# Nanobody mutants against a Halolamina output domain

The target was a halobacterial output domain-containing protein from Halolamina, possibly a single domain of it.

Target sequence: MDRDNQGVAERVVGAVATVSGVDPLVLPPLYDAIDPDALDALVEGMTDGEVVFTYAECEITVTAAGVIDVEGSGPATRSAETVPTSN

The site lay across a helical stretch and a neighbouring strand, and the binder was a 120-residue nanobody.

Starting sequence: DVQLVESGGGLVQPGGSLRLSCAASGDISGIKIMGWYRQAPGKQRELVATILNNGVTAYADSVKGRFTISRDNAKNTVYLQMNSLRPEDTAVYYCNANNSFGPYSEDGYWGQGTLVTVSS

Predicted starting complex, target first:
């Protein structure tokens, strides 16, 4: 079962792309934030608990059940940044 | 070989705090993950907290918000700050270090364990 990273690691990249409003292909490699194999192994080996890390300027929480939460500069922040109003 | 030296265990009252330390020495260049596990009498060993070389942490639900794992890279030492301790935290706490973390993770190193007793 050496390919479980398509579940959690791949889903993290997808979730961040969604929150950030960008194509996943333009995001930095997940490996720069966390070894994808280490992430999958931690999640698989935990009976409960969570892993928290920063990726692509978002704070990522992954639970032992594989639930992914992304917190950070979402599309609303990016939309505000493109509005011609100074802040 | 990697040697792990644990310290900081002891007897504490409920609601109290303890700080565990685990100093790593020897051939530590391959160590990628360190952490704390605990085992109460008659129970299975369970993960408490881990920290990767890049600072990423993981916690069991039972300790989240009460325990904090941290690392001093200059000293190759990992700490577990345990706050708001409860009697159910009573266990032998083991430091673990691994050069890999995955389904084939058989190269782990363990300390001898340090007893934490939480009792009035």
């Amino acid at each position: 079962m050496d390919r479980d990273n398509q579940g959690v690691a791949e889903r993290v990249v997808g979730a961040v792309a969604t929150v950030s409003g960008v194509d996943p292909l333009v995001l930095p490699p997940l490996y720069d934030a966390i070894d994808p194999d280490a992430l999958d192994a931690l999640v698989e080996g935990m009976t409960d608990g969570e892993v928290v890390f920063t990726y692509a300027e978002c704070e990522i929480t992954v639970t032992a059940a594989g639930v992914i939460d992304v917190e950070g500069s979402g599309p609303a922040t990016r939309s505000a940044e493109t509005v011609p109003t100074s802040n | 070989d990697v040697q792990l030296v644990e310290s900081g265990g002891g007897l504490v009252q409920p609601g109290g705090s303890l700080r565990l330390s685990c100093a790593a020495s020897g051939d530590i260049s391959g160590i990628k993950i360190m952490g704390w596990y605990r085992q109460a009498p008659g129970k299975q060993r369970e993960l408490v907290a881990t920290i990767l070389n890049n600072g990423v942490t993981a916690y069991a639900d039972s300790v989240k918000g009460r325990f904090t794992i941290s690392r001093d890279n200059a000293k190759n030492t990992v700490y577990l700050q345990m706050n708001s301790l409860r009697p159910e935290d009573t266990a032998v706490y083991y430091c673990n270090a691994n050069n890999s973390f995955g389904p084939y993770s058989e190269d782990g190193y363990w300390g001898q364990g340090t007893l934490v007793t939480v009792s009035s």

Numbering runs sequentially along each chain and follows no antibody scheme. At the start, the nanobody's CDR2 ran along the target strand at E50 to F53, with CDR1 and framework residues making contacts on either side. Every structure and effect on binding reported here came from computation, not experiment. Each mutant was built on the best design so far, called the working design, and a mutation was carried forward only where stated.

Mutant 1. V56Y replaced a CDR2 valine that rested against target I34 and F53. Here the mutation was predicted to lower binding sharply. The model could not place the nanobody with confidence, perhaps because a ring was too large for the space beside these hydrophobic residues.

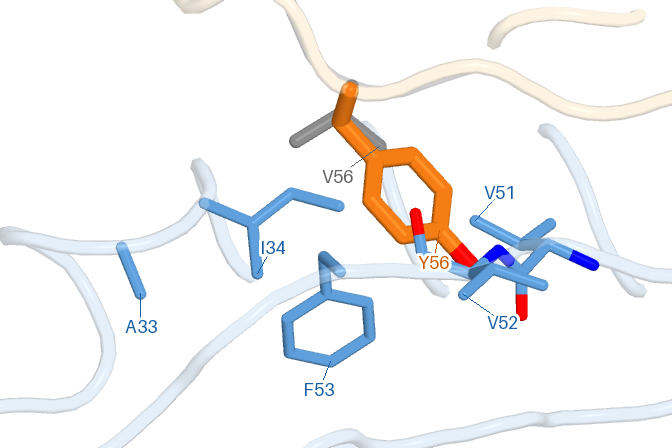
V56Y overlaid on the earlier pose near target I34 and F53, with the old side chain gray, the new one orange and target residues blue. Each close-up shows one of several predicted models, with close polar atoms joined by dashes; a bond that most other predictions lack is treated as absent in the text.

Mutant 2. A58Q lengthened a CDR2 side chain that touched target V51. If it went ahead, the working design was expected to remain by far the better binder. No reliable pose emerged. The methyl group probably occupied a small nonpolar space that did not suit glutamine.

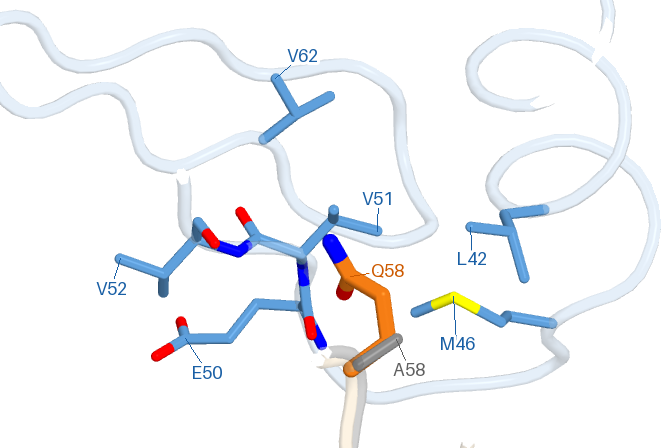
A58Q overlaid on the earlier pose near target M46 and V51.

Mutant 3. Y59R changed a CDR2 residue whose backbone hydrogen-bonded to that of target E50. In comparison to the working design, the mutant showed a gain in predicted affinity, and it became the new working design. The backbone bond persisted and no new contact appeared, though a positive charge near the acidic E50 may have helped.

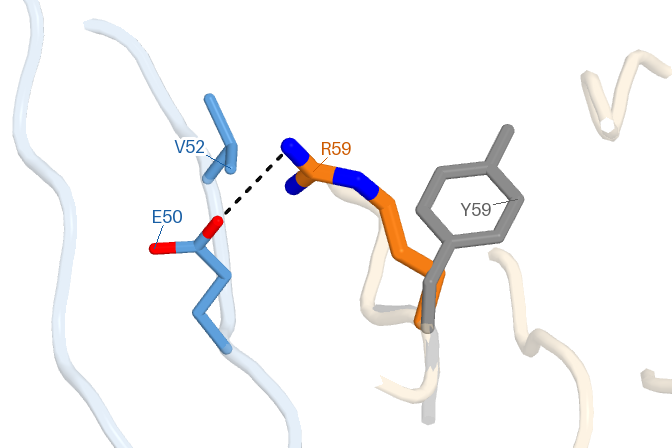
Y59R with target E50 and V52.

Mutant 4. V56W put tryptophan in place of the valine contacting target I34 and F53. Here computed binding fell steeply. As with tyrosine, the pose was uncertain, again suggesting too little room for an aromatic ring.

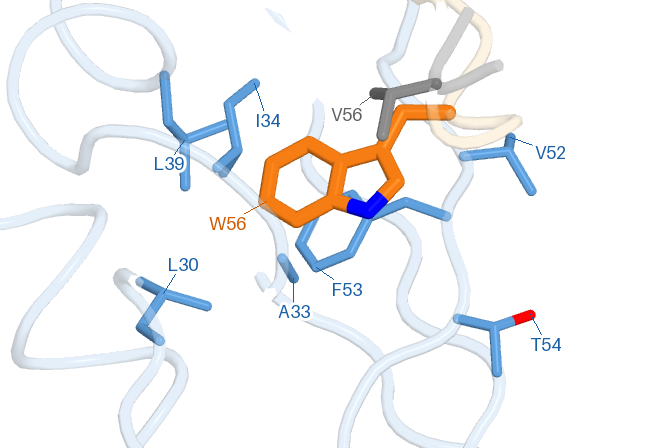
V56W with target residues including I34 and F53.

Mutant 5. T57P altered a CDR2 residue that shared a backbone hydrogen bond with target V52. With this mutation, the working design was outperformed in predicted binding, and the mutant took its place. The bond survived, as proline can still accept one through its carbonyl. Binder L52 gained contact with target A38, and binder F101 with target A41. Proline may have stiffened CDR2 in a shape that seated the nanobody better.

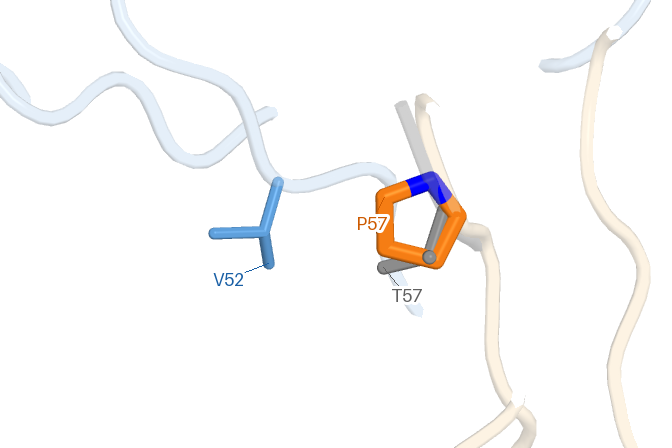
T57P with target V52.

Mutant 6. R59P removed an arginine that by now formed a salt bridge with target E50 as well as the backbone bond. Relative to the working design, the mutant showed a large loss of predicted affinity and had no dependable pose. Proline lacks both the charge and a backbone NH, so it probably disrupted the pairing with the target strand.

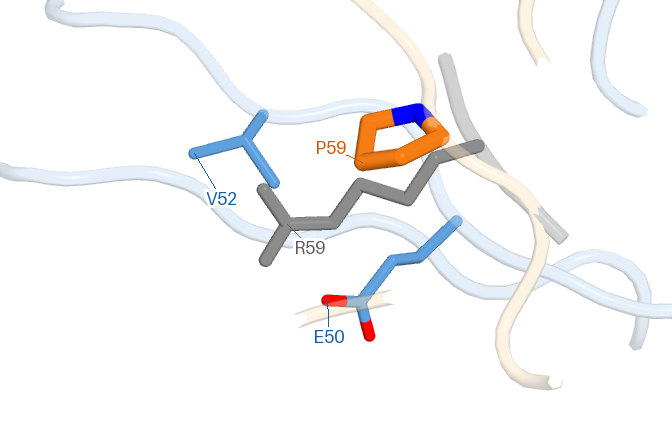
R59P overlaid on the earlier pose near target E50 and V52.

Mutant 7. F101L replaced a CDR3 ring that lay against target D37, A38 and A41. Here the mutation lowered predicted binding. Leucine held on to A38 alone, suggesting that it covered the helix surface less well than the flat ring.

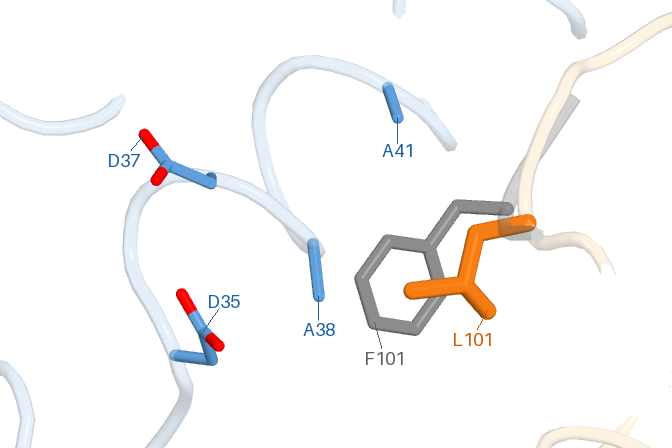
F101L with target D37, A38 and A41.

Mutant 8. Y104I changed a CDR3 residue that only grazed target G45 and T47. If it went ahead, the working design was expected to be roughly matched as a binder, and the tyrosine stayed. Isoleucine brushed G45, while binder F101 lost its contact with target A41. Position 104 seemed too peripheral for this exchange to matter much.

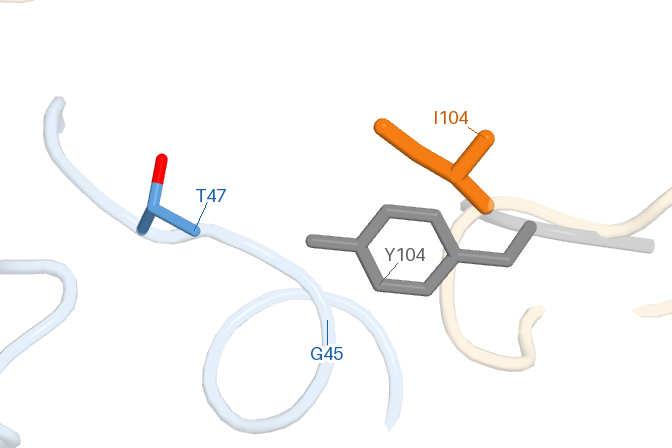
Y104I with target G45 and T47.

Mutant 9. G102R added a side chain at a CDR3 position with no consistent target contact. Compared with the working design, the mutant showed a large gain in predicted affinity and was carried forward. The arginine made only glancing contact with target A41 and E44, while binder F101 gained target D35 and lost A41. These contacts hardly explained so large an effect. Attraction to the acidic helix, or a less flexible loop, may have contributed.

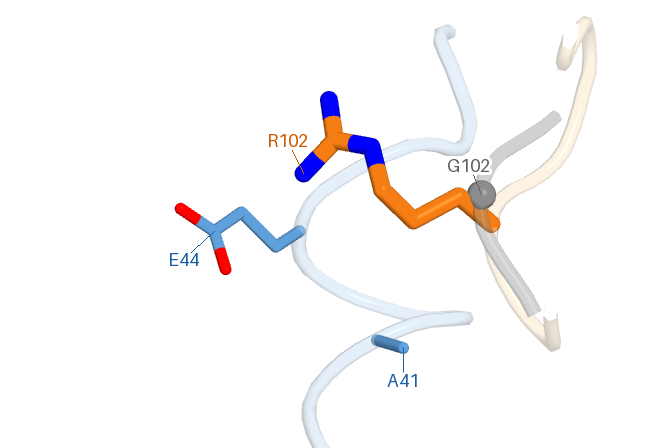
G102R with target A41 and E44.

Mutant 10. F101W enlarged the ring that now sat on target D35, D37 and A38. Here modelled binding dropped heavily. Tryptophan kept D35 and A38 but missed D37, so the larger ring probably could not settle in the same way.

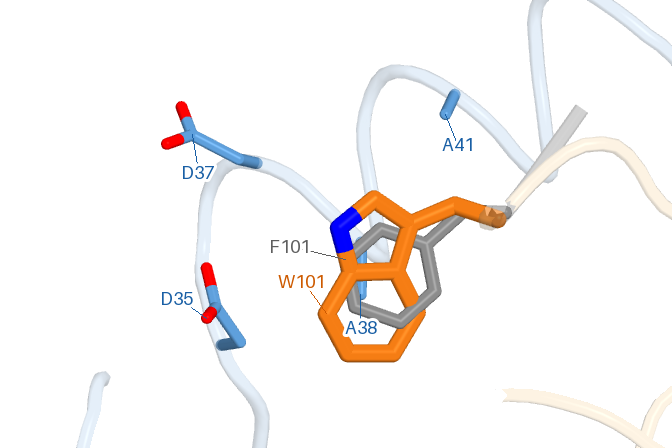
F101W with target D35, D37 and A38.

Mutant 11. A58G removed the methyl group from an alanine now touching target M46 and V51. Against this mutant, the working design remained the better predicted binder. Glycine only skimmed target E50 and V51. It likely left a small gap and may also have loosened the strand.

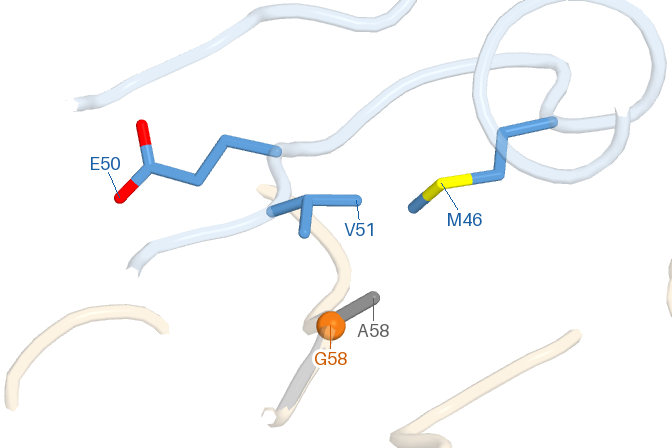
A58G with target M46, E50 and V51.

Mutant 12. R59N replaced the arginine that held target E50 through packing, a salt bridge and a backbone bond. Beside the working design, the mutant showed a major loss of computed affinity, and no trustworthy pose was found. The missing charge was probably only part of the cause, since the starting tyrosine had also been neutral. Asparagine is short and also tends to fit strands poorly.

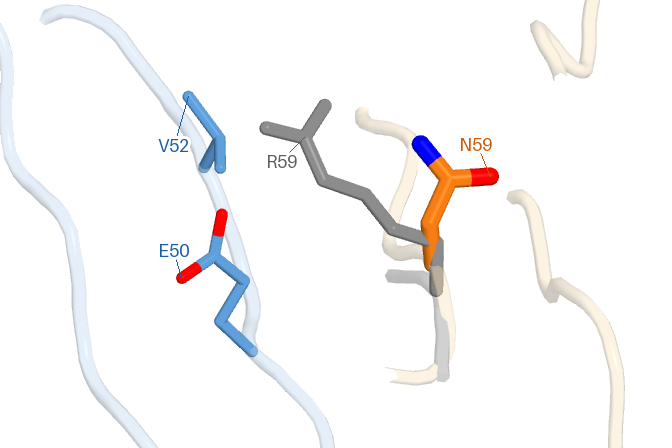
R59N overlaid on the earlier pose near target E50 and V52.

Mutant 13. P103Y changed a CDR3 proline nestled against target L42, G45 and M46. Here the mutation was predicted to weaken binding greatly. Tyrosine found no lasting contact with the target. The compact proline presumably both fitted the end of the helix and held the loop in shape.

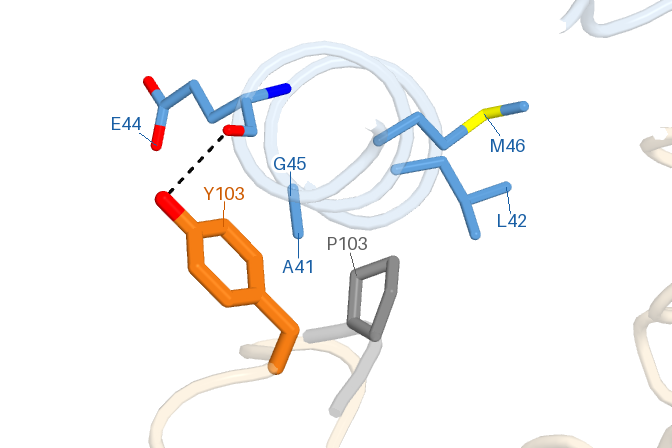
P103Y with target L42, G45 and M46.

Mutant 14. F101L was tried again, this time with binder R102 present and the ring lying on target D35, D37 and A38. The working design came out as much the better predicted binder. Leucine touched A38 and A41 but neither aspartate. Losing the ring appeared to cost more in this background, perhaps because the loop relied on its reach toward D35.

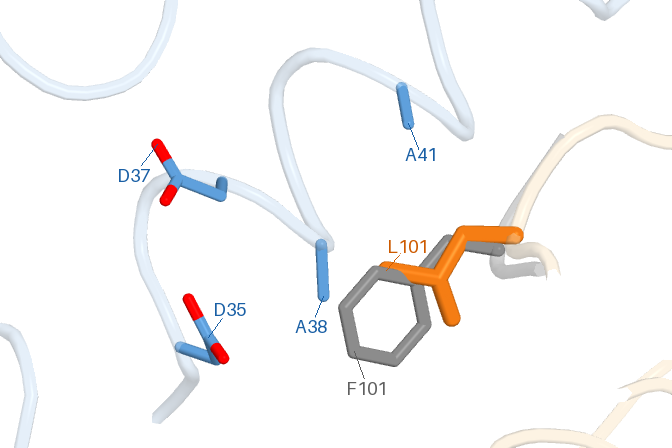
F101L with target D35, D37, A38 and A41.

Mutant 15. A58Y introduced a ring where alanine met target M46 and V51. In comparison to the working design, the mutant showed a severe loss of predicted affinity. It could not be placed reliably on the target. Together with glutamine and glycine, this suggested room for a methyl group and little more.

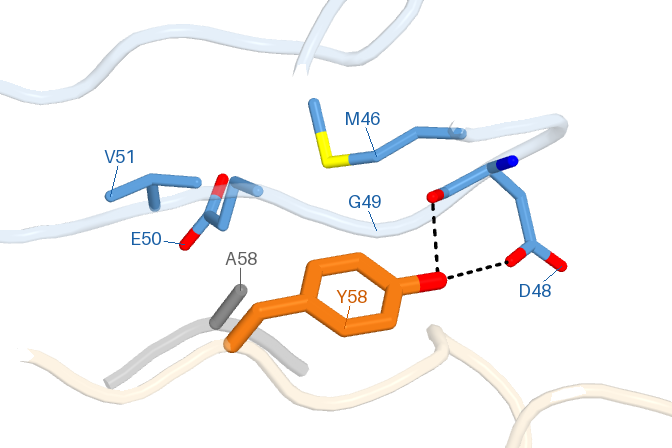
A58Y overlaid on the earlier pose near target M46 and V51.

Mutant 16. L52F enlarged a CDR2 leucine that contacted target I34 and A38. Here computed binding fell substantially. Phenylalanine kept both partners and added target L42, but binder A58 lost target M46, F101 lost D35 and P103 lost G45. The extra bulk may have propped the two surfaces apart.

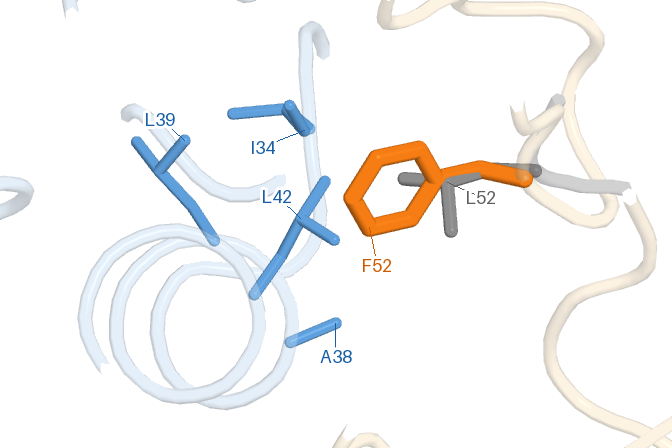
L52F with target I34, A38 and L42.

Mutant 17. I33T put a small polar residue in place of a CDR1 isoleucine touching target L42. The mutant about matched the working design in predicted binding and was not kept. Threonine made no regular contact with the target, implying that the original contact contributed little.

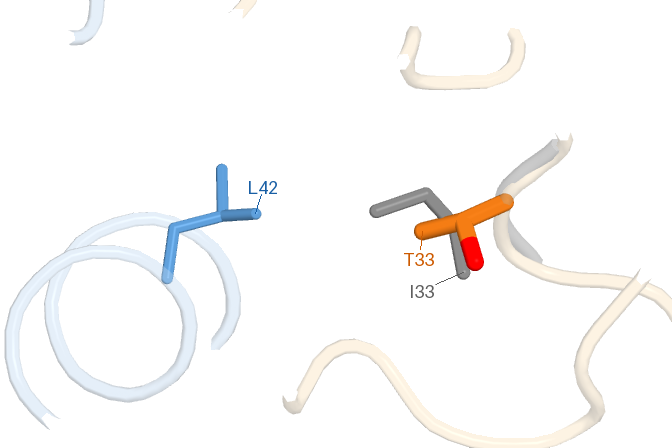
I33T with target L42.

Mutant 18. V56I added one carbon to the valine lying against target I34 and F53. Relative to the working design, the mutant showed a loss of predicted affinity. Isoleucine kept both partners, so the contacts did not explain the drop. Mild crowding would agree with the larger losses for tyrosine and tryptophan.

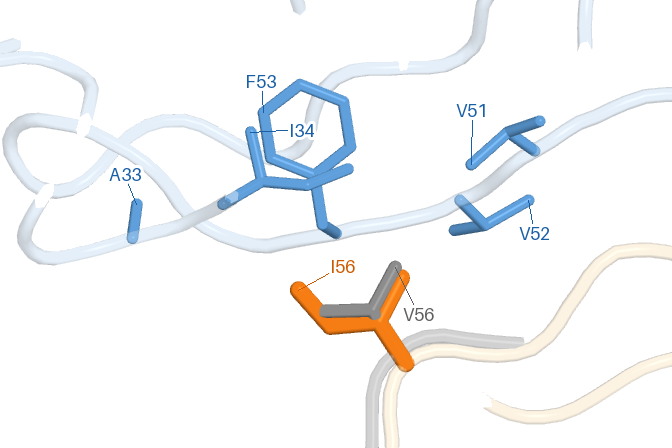
V56I with target residues including I34 and F53.

The best design overall was mutant 9, carrying T57P/Y59R/G102R. It was predicted to bind far better than the starting nanobody, and its interface was modelled with confidence.

Final sequence: DVQLVESGGGLVQPGGSLRLSCAASGDISGIKIMGWYRQAPGKQRELVATILNNGVPARADSVKGRFTISRDNAKNTVYLQMNSLRPEDTAVYYCNANNSFRPYSEDGYWGQGTLVTVSS

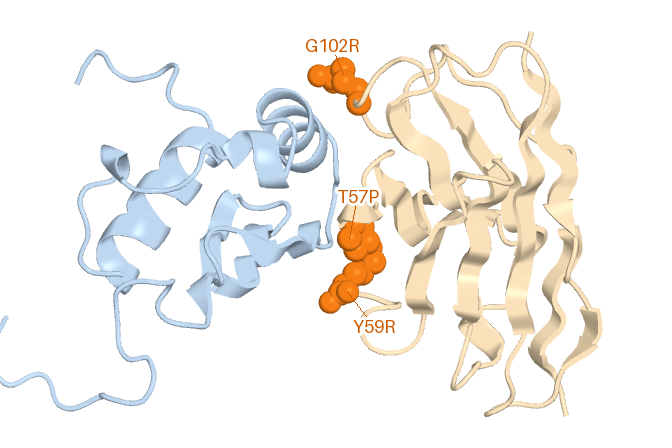
The final complex, with the target pale blue, the binder pale orange and the side chains that differ from the start as orange spheres.

The predictions favored a binder that paired with the target strand through backbone bonds, from binder P57 to target V52 and from binder R59 to target E50. Proline was favored at 57, whereas 59 did best with arginine and poorly with proline or asparagine. Arginine was also preferred to glycine at 102, near target E44. Binder K64 formed another salt bridge with target E50, and binder N54 and D61 hydrogen-bonded to the target backbone, but none of these three was tested.

The nonpolar contacts called for closely sized side chains. The predictions favored binder L52 against target I34 and A38, V56 against I34 and F53, and A58 against M46 and V51. In CDR3 they favored F101 over target D35 to A38, and P103 against L42, G45 and M46. Binder positions 33 and 104 each tolerated the one substitution tried. The changes to avoid were extra bulk at 52, 56, 58, 101 or 103, and trimming the side chain at 58 or 101.